Scientist: The starting design is a nanobody with this sequence: EVQLVESGGGLVQAGGSLRLSCVASGIDIDEDEMAWYRQPPGNERDWVATIIMEFTEYADSVKGRFTVSRDNAKNTLYLQMNSLEPEDTATYYCWDYDRNIWGQGTLVTVSS
Its target is a Bradyrhizobium cupin domain-containing protein: MQQAVRDSSRIYEVERRSYYAARPGFRIAEMQISPTQCVPWHHHNEVQDTFYVISGKIRVTTRDPDEEVCLSVGQTYAVRPGRPHRVTNAGDSSAVFLVLQGLGDYDFVGLS

A model of the two together, with the target as the first chain:
């Protein structure tokens, strides 16, 4: 049986990442990505990701089922635990968004 | 060879101070999410503090008394423990969240 591997955010680049909370079971990060940066395909074993757009636009692409949702300022979207997803910039300028993660232990399970 | 090695534990009277060190080898902990946990005798590990870049967060029981910091040039994580209480008695572990690596622990005993 393969153990869930806590993956590092070091596998992708962003313009800026900062935190408002980071404790067992819960974290809140603010992320800024350029038009060409993305959060690559991944899932979380326990946490839900909830996105909230501060500026710009993002695109959340999922599997199981395959969906694509574009979010603009003030809009939100939630991805349940285990559901593969990717976040890309949907505009031509930097996008800034919150990701709220919980409840549960955080991990980052990359997809090939 | 990748490892985290804690040191600085020992016996201290209530009200005293200790500084724990966690020296990393085989990896660069710069920008990694790092944490301190502790395991009181006969109990499970409890979260103590998190540090991500400059962001820090503390369990309520240690807030105001403990300070986590790191020195990236020395590849070392620190925990400054002030105003120690008998309830702080535990084996203290450092953890690299991004790489899922634990140290072996250092024992802190606070006598009344």
């Amino acid at each position: 049986m393969q153990q869930a591997v806590r993956d590092s955010s070091r596998i992708y680049e962003v313009e800026r990442r900062s935190y408002y909370a980071a404790r067992p079971g819960f974290r809140i990060a603010e992320m800024q990505i350029s038009p060409t940066q993305c959060v690559p395909w991944h899932h979380h074993n326990e946490v839900q990701d909830t996105f909230y757009v501060i500026s710009g636009k993002i695109r959340v692409t999922t599997r199981d089922p395959d969906e694509e949702v574009c979010l603009s300022v003030g809009q939100t979207y939630a991805v349940r635990p285990g559901r593969p997803h990717r976040v890309t910039n949907a505009g031509d300028s930097s996008a800034v968004f919150l990701v709220l993660q919980g409840l549960g232990d955080y991990d980052f399970v990359g997809l090939s | 060879e990748v490892q985290l090695v804690e040191s600085g534990g020992g016996l201290v009277q209530a009200g005293g101070s200790l500084r724990l060190s966690c020296v990393a080898s085989g990896i660069d902990i710069d920008e990694d999410e790092m944490a301190w946990y502790r395991q009181p005798p006969g109990n499970e590990r409890d979260w103590v503090a998190t540090i991500i870049m400059e962001f820090t967060e503390y369990a309520d029981s240690v807030k105001g008394r403990f300070t986590v910091s790191r020195d990236n040039a020395k590849n070392t994580l620190y925990l400054q423990m002030n105003s120690l209480e008998p309830e702080d008695t535990a084996t203290y572990y450092c953890w690299d969240y991004d790489r899922n690596i634990w140290g072996q622990g250092t024992l802190v005993t606070v006598s009344s």
Numbering sequentially along each chain, how does the nanobody sit?

Colleague: All structures and binding outcomes here are predictions, with no affinity measurements behind them. The binder's CDR2 lies along the target strand from Tyr19 to Arg23, and its framework Trp47 rests against target Arg23 and Pro24. In CDR1, Asp32 and Glu33 pair with target Arg10 and Arg27, respectively, while Tyr97 in CDR3 leans on target Arg6.

Scientist: Take D30E+R99L. Binder Asp30 has no lasting contact, and Arg99 sits near the like-charged target Arg10.

Colleague: The modelled interaction is essentially unchanged, so the start remains the parent sequence. Neither new side chain engages the target, although binder Asp28 gains a backbone hydrogen bond to Arg10. The apparent repulsion may cost little.

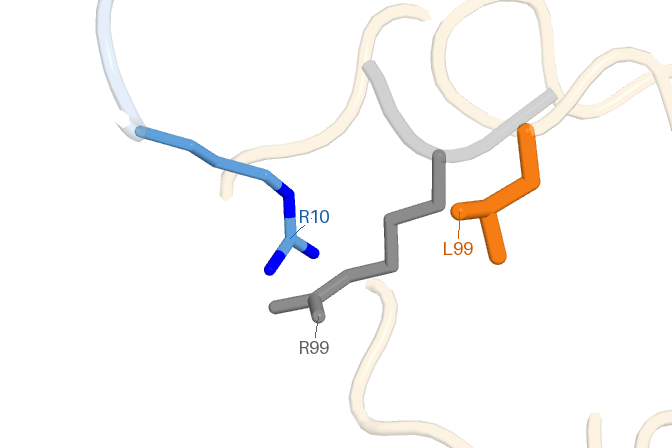
R99L near target Arg10, with the old side chain gray, the new one orange and the target blue. Throughout, dashed lines are the polar contacts of just the one model drawn; the text goes by what most predictions agree on, which may be fewer bonds.

Scientist: What about D32G+E33Y, replacing the CDR1 acids that pair with target Arg10 and Arg27?

Colleague: This design is predicted to bind more tightly and becomes the parent sequence. Gly32 makes no lasting contact, but Tyr33 packs against target Ala22 and Arg27. Binder Thr50 also settles against Ala22, while Tyr58 loses its backbone hydrogen bond to target Arg23. A ring covering a methyl group and an arginine's flat face may be worth more than exposed salt bridges, though neither replacement is isolated.

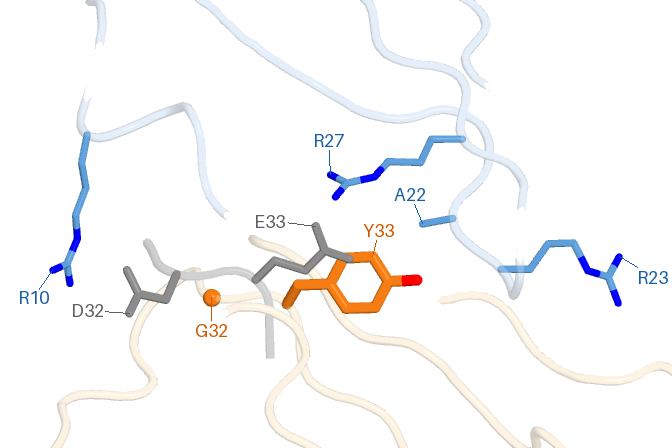
E33Y and D32G with target Arg10, Ala22, Arg23 and Arg27.

Scientist: Next is E57Y+Y58Q in CDR2. Glu57 hydrogen-bonds to the target's Ala22 backbone and packs and pairs with Arg23, which Tyr58 only grazes.

Colleague: The modelled interaction gets far weaker, and the parent sequence stays. No reliable binding arrangement emerges. Tyrosine cannot reproduce glutamate's salt bridge, which is a plausible cause, although Gln58 may contribute.

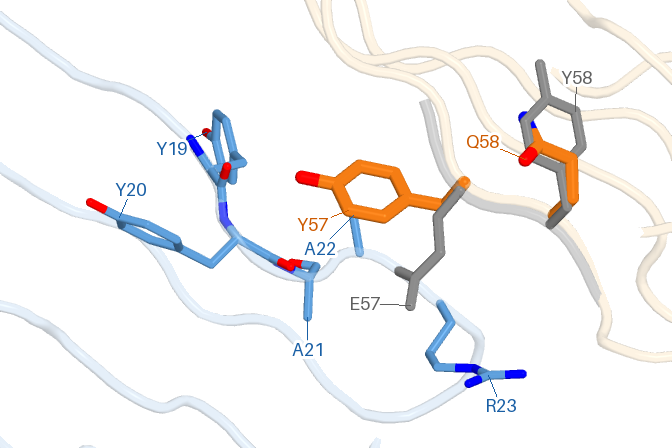
E57Y and Y58Q laid onto the parent's pose, beside target Tyr19 through Arg23.

Scientist: And Y33E+I52G? Binder Tyr33 covers target Ala22 and Arg27, and Ile52 touches target Tyr19.

Colleague: Predicted binding is much weaker, with no convincing placement, so both are dropped. Glu33 returns without its original neighbour Asp32, and glycine offers Tyr19 no side chain. Losing both packing surfaces probably undermines the fit.

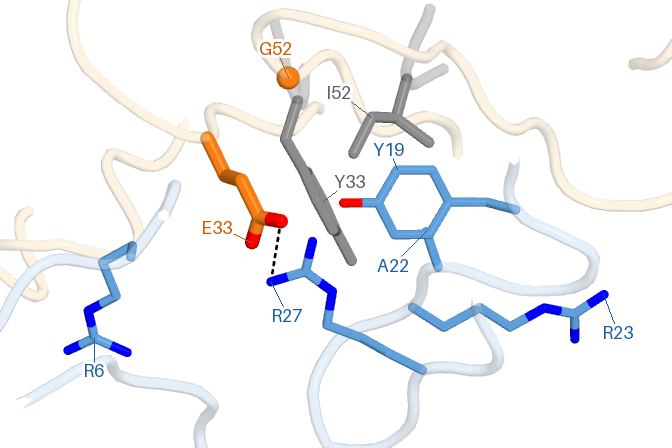
Y33E and I52G with target Arg6, Tyr19, Ala22, Arg23 and Arg27.

Scientist: Y33W+R99Y enlarges the ring over target Ala22 and Arg27 and replaces the binder arginine near Arg10.

Colleague: It is predicted to bind more weakly and is not kept. Trp33 touches target Arg27 and Tyr106 but leaves Ala22, and Tyr99 finds no stable partner. Binder Tyr97 adds contacts with target Tyr106 and Asp107, and binder Asp98 pairs with Arg10. Those additions apparently fail to compensate, perhaps because covering Ala22 matters more.

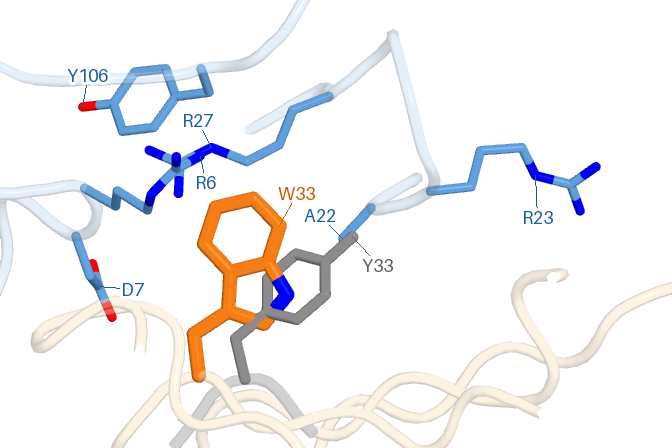
Y33W with target Arg6, Asp7, Ala22, Arg23, Arg27 and Tyr106.

Scientist: In CDR3, consider R99Y+N100W. Arg99 is near target Arg10, and Asn100 brushes target Arg6.

Colleague: Here the modelled interaction weakens sharply, leaving the parent sequence in place. Tyr99 hardly reaches Arg10. Trp100 packs against target Arg6 and Asp105, but binder Tyr97 loses its backbone hydrogen bond to Arg6. The added bulk may disturb how the loop sits.

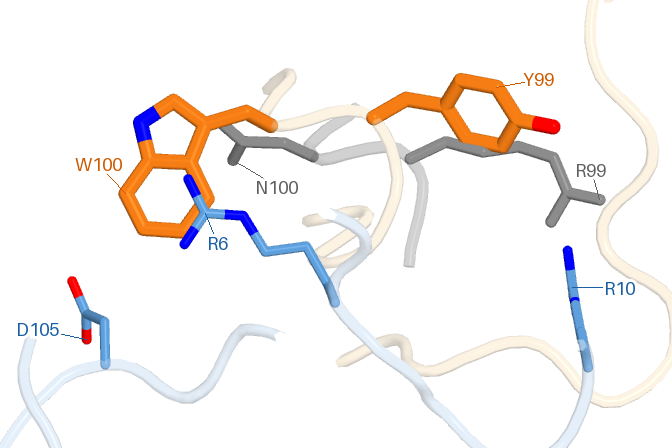
N100W and R99Y with target Arg6, Arg10 and Asp105.

Scientist: How about F55L+Y58H? Binder Phe55 lies across target Tyr19, Tyr20, Ala21 and Ala22, while Tyr58 skims Arg23.

Colleague: Predicted binding holds about level, and the parent sequence is retained. Leu55 covers the same stretch, and His58 makes a backbone hydrogen bond to Arg23. This suggests that a nonpolar side chain can serve at 55 without being aromatic.

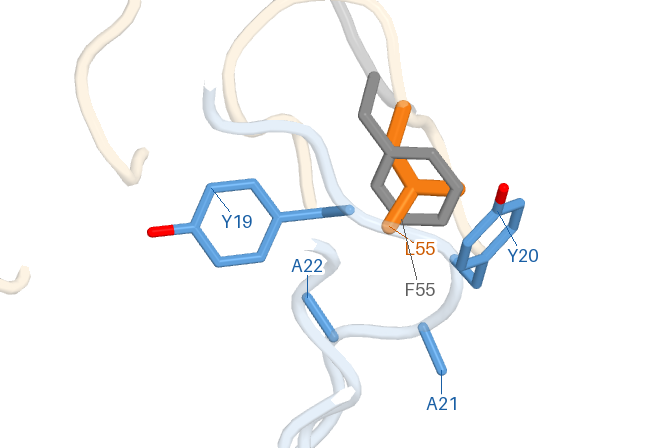
F55L against target Tyr19 through Ala22.

Scientist: Then T50I+Y97A. Binder Thr50 packs on target Ala22 and hydrogen-bonds to its backbone. Tyr97 packs on target Arg6, bonds to it through its own backbone, and bonds to the target's Tyr106 backbone.

Colleague: The design is predicted to bind far more weakly and is set aside. Its position on the target is uncertain. Isoleucine lacks threonine's hydroxyl, and alanine lacks tyrosine's ring and hydroxyl, so either replacement could remove an anchor.

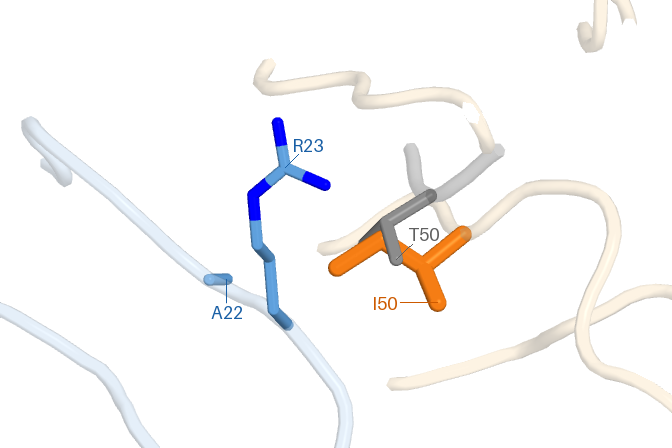
T50I beside target Ala22 and Arg23.

Scientist: What does G32D+Y58F do? Binder Gly32 has no regular partner, and Tyr58 only just meets target Arg23.

Colleague: The modelled interaction gets stronger, making this the parent sequence. Asp32 recovers its salt bridge to target Arg10, despite lying near the like-charged target Asp7. Phe58 still only grazes Arg23. The restored pairing may help, though removing the hydroxyl at 58 could too. It also suggests that the earlier gain owed more to Tyr33 than to Gly32.

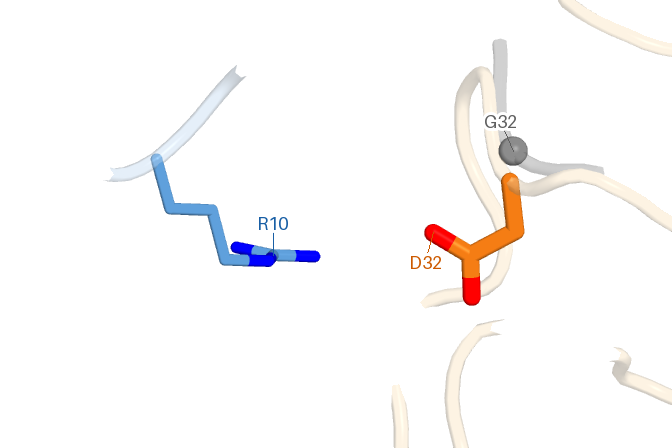
G32D beside target Arg10.

Scientist: Now F55L+N100K. Binder Phe55 spans target Tyr19 through Ala22, and Asn100 rests on target Arg6.

Colleague: A much weaker interaction is predicted, so neither carries forward. Leu55 keeps the strand contacts, while Lys100 reaches target Val5 and the Tyr106 backbone. Binder Asp28 and Asp30 gain backbone hydrogen bonds to target Arg10, but Tyr97 loses its packing and hydrogen bond with Arg6. Since leucine was tolerated earlier, lysine is the likelier cause, perhaps by unseating CDR3.

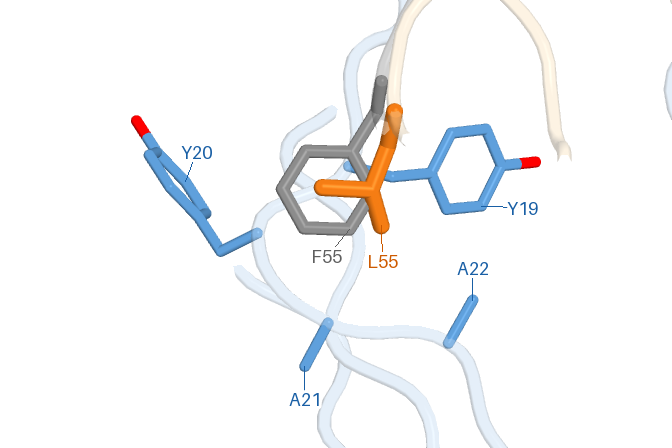
F55L alongside target Tyr19, Tyr20, Ala21 and Ala22.

Scientist: Consider I52V+D98N. Binder Ile52 touches target Tyr19, and Asp98 presses against another acid, target Asp7.

Colleague: Tighter binding is predicted, and this becomes the parent sequence. Val52 still touches Tyr19, and Asn98 still packs against Asp7. Keeping the shape at 98 while removing its charge plausibly relieves repulsion, although valine may share the credit.

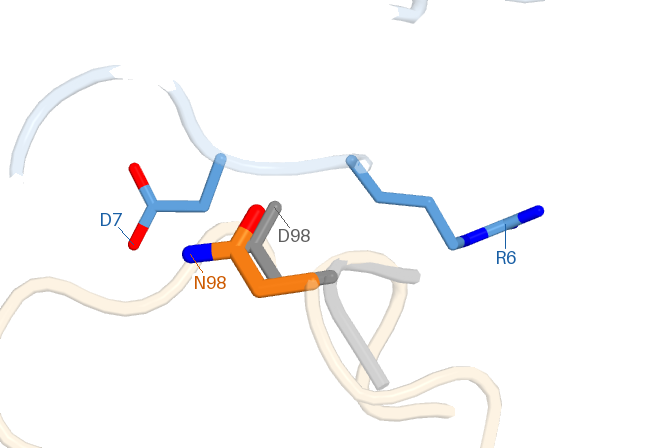
D98N with target Arg6 and Asp7.

Scientist: What of E57Y+Y97R? Binder Glu57 holds target Ala22 and Arg23, while Tyr97 holds target Arg6 and Tyr106.

Colleague: The modelled interaction gets much weaker, without a dependable pose, and the parent sequence stands. The design gives up a salt bridge and would put positive charge near Arg6, and either could hurt.

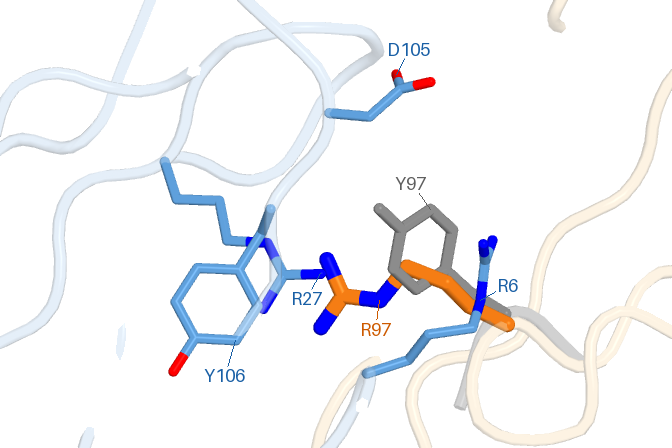
Y97R laid onto the parent's pose, with target Arg6, Arg27, Asp105 and Tyr106.

Scientist: And F58H+N100F? In this parent, binder Phe58 makes a backbone hydrogen bond to target Arg23, and Asn100 touches target Arg6.

Colleague: This pair is predicted to bind far more weakly and is discarded. No clear docking position appears. His58 was tolerated before, so suspicion falls on Phe100, another bulky substitute for asparagine.

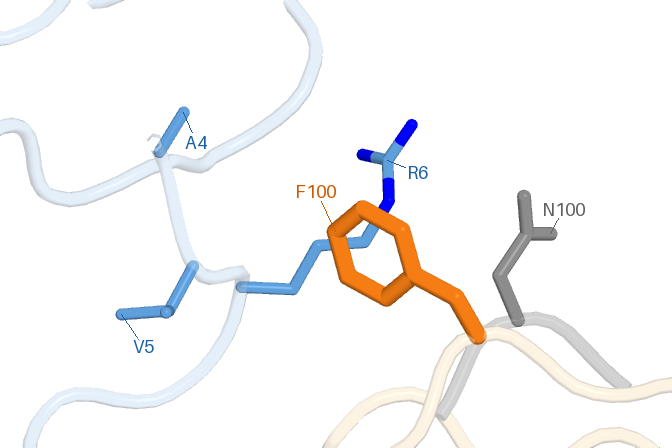
N100F with target Ala4, Val5 and Arg6.

Scientist: Y33E+Y97R replaces the binder tyrosine on target Ala22 and Arg27, and the one on target Arg6 and Tyr106.

Colleague: Predicted binding falls steeply and the placement becomes unreliable, so the parent sequence stays. Glu33 could in principle pair with Arg27, but charges seem a poor exchange for these two rings.

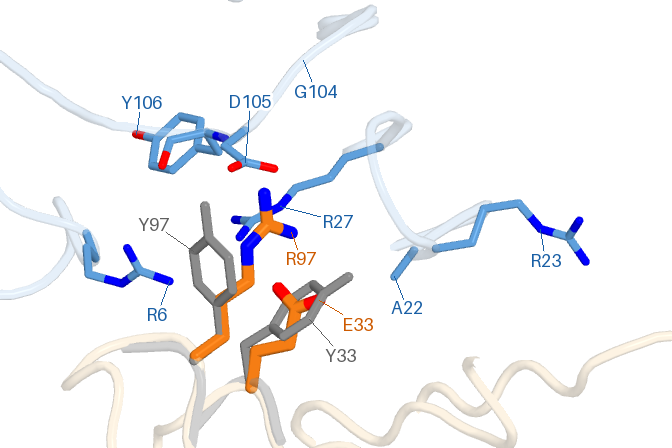
Y97R and Y33E laid onto the parent's pose, with target Arg6, Ala22, Arg23, Arg27 and Gly104 through Tyr106.

Scientist: How does Y33T+N98S fare? Binder Tyr33 sits on target Ala22 and Arg27, and Asn98 on target Asp7.

Colleague: It is expected to bind much more weakly and is not adopted. There is no trustworthy pose to inspect, but both side chains are shorter and may no longer reach their partners.

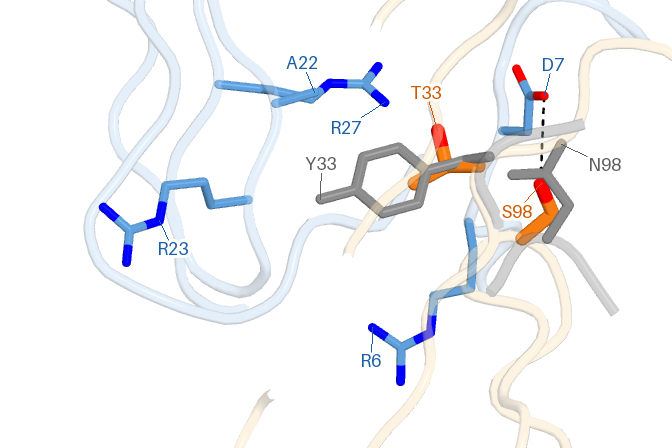
Y33T and N98S with target Arg6, Asp7, Ala22, Arg23 and Arg27.

Scientist: Take Y33F+F55S. Binder Tyr33 meets target Ala22 and Arg27, and Phe55 covers target Tyr19 through Ala22.

Colleague: The modelled interaction gets far weaker, with no settled arrangement, and both are dropped. Small, polar serine probably cannot cover the strand as phenylalanine and leucine do. Whether Tyr33 needs its hydroxyl remains open.

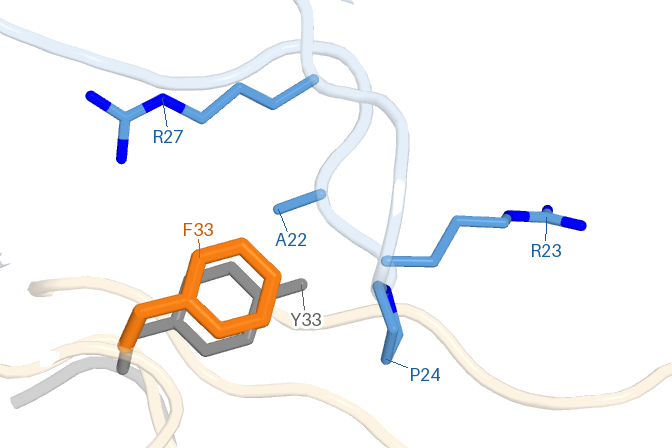
Y33F with target Ala22, Arg23, Pro24 and Arg27.

Scientist: Which design is best overall?

Colleague: The one carrying E33Y+I52V+Y58F+D98N, with Asp32 restored. It is predicted to bind far more tightly than the start, with a confidently modelled interface, although Asp32's salt bridge to target Arg10 no longer appears.
Its sequence is: EVQLVESGGGLVQAGGSLRLSCVASGIDIDEDYMAWYRQPPGNERDWVATIVMEFTEFADSVKGRFTVSRDNAKNTLYLQMNSLEPEDTATYYCWDYNRNIWGQGTLVTVSS

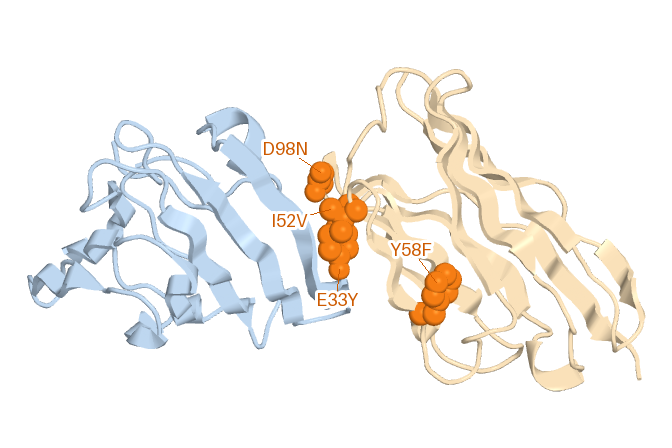
The whole final complex, with the target pale blue, the binder pale orange and side chains differing from the start as orange spheres.

Scientist: So what does this target want from a binder?

Colleague: The predictions favor nonpolar cover along the target's Tyr19 to Ala22 strand, from binder Val52, Met53 and a sizeable side chain at 55. Binder Thr50 and Glu57 supply hydrogen bonds to the Ala22 backbone, and Glu57's charge complements target Arg23, which binder Trp47 and the Phe58 backbone also hold. Tyrosine is favored at binder position 33, over target Ala22 and Arg27, and at 97, against target Arg6 and Tyr106. Asparagine suits 98, beside target Asp7, and 100, beside Arg6.

They disfavor shrinking the packing residues drastically, trading those tyrosines for charges, losing Glu57, or putting long or bulky side chains at 100, even when new contacts appear. Because the replacements come in pairs, these individual preferences remain inferences.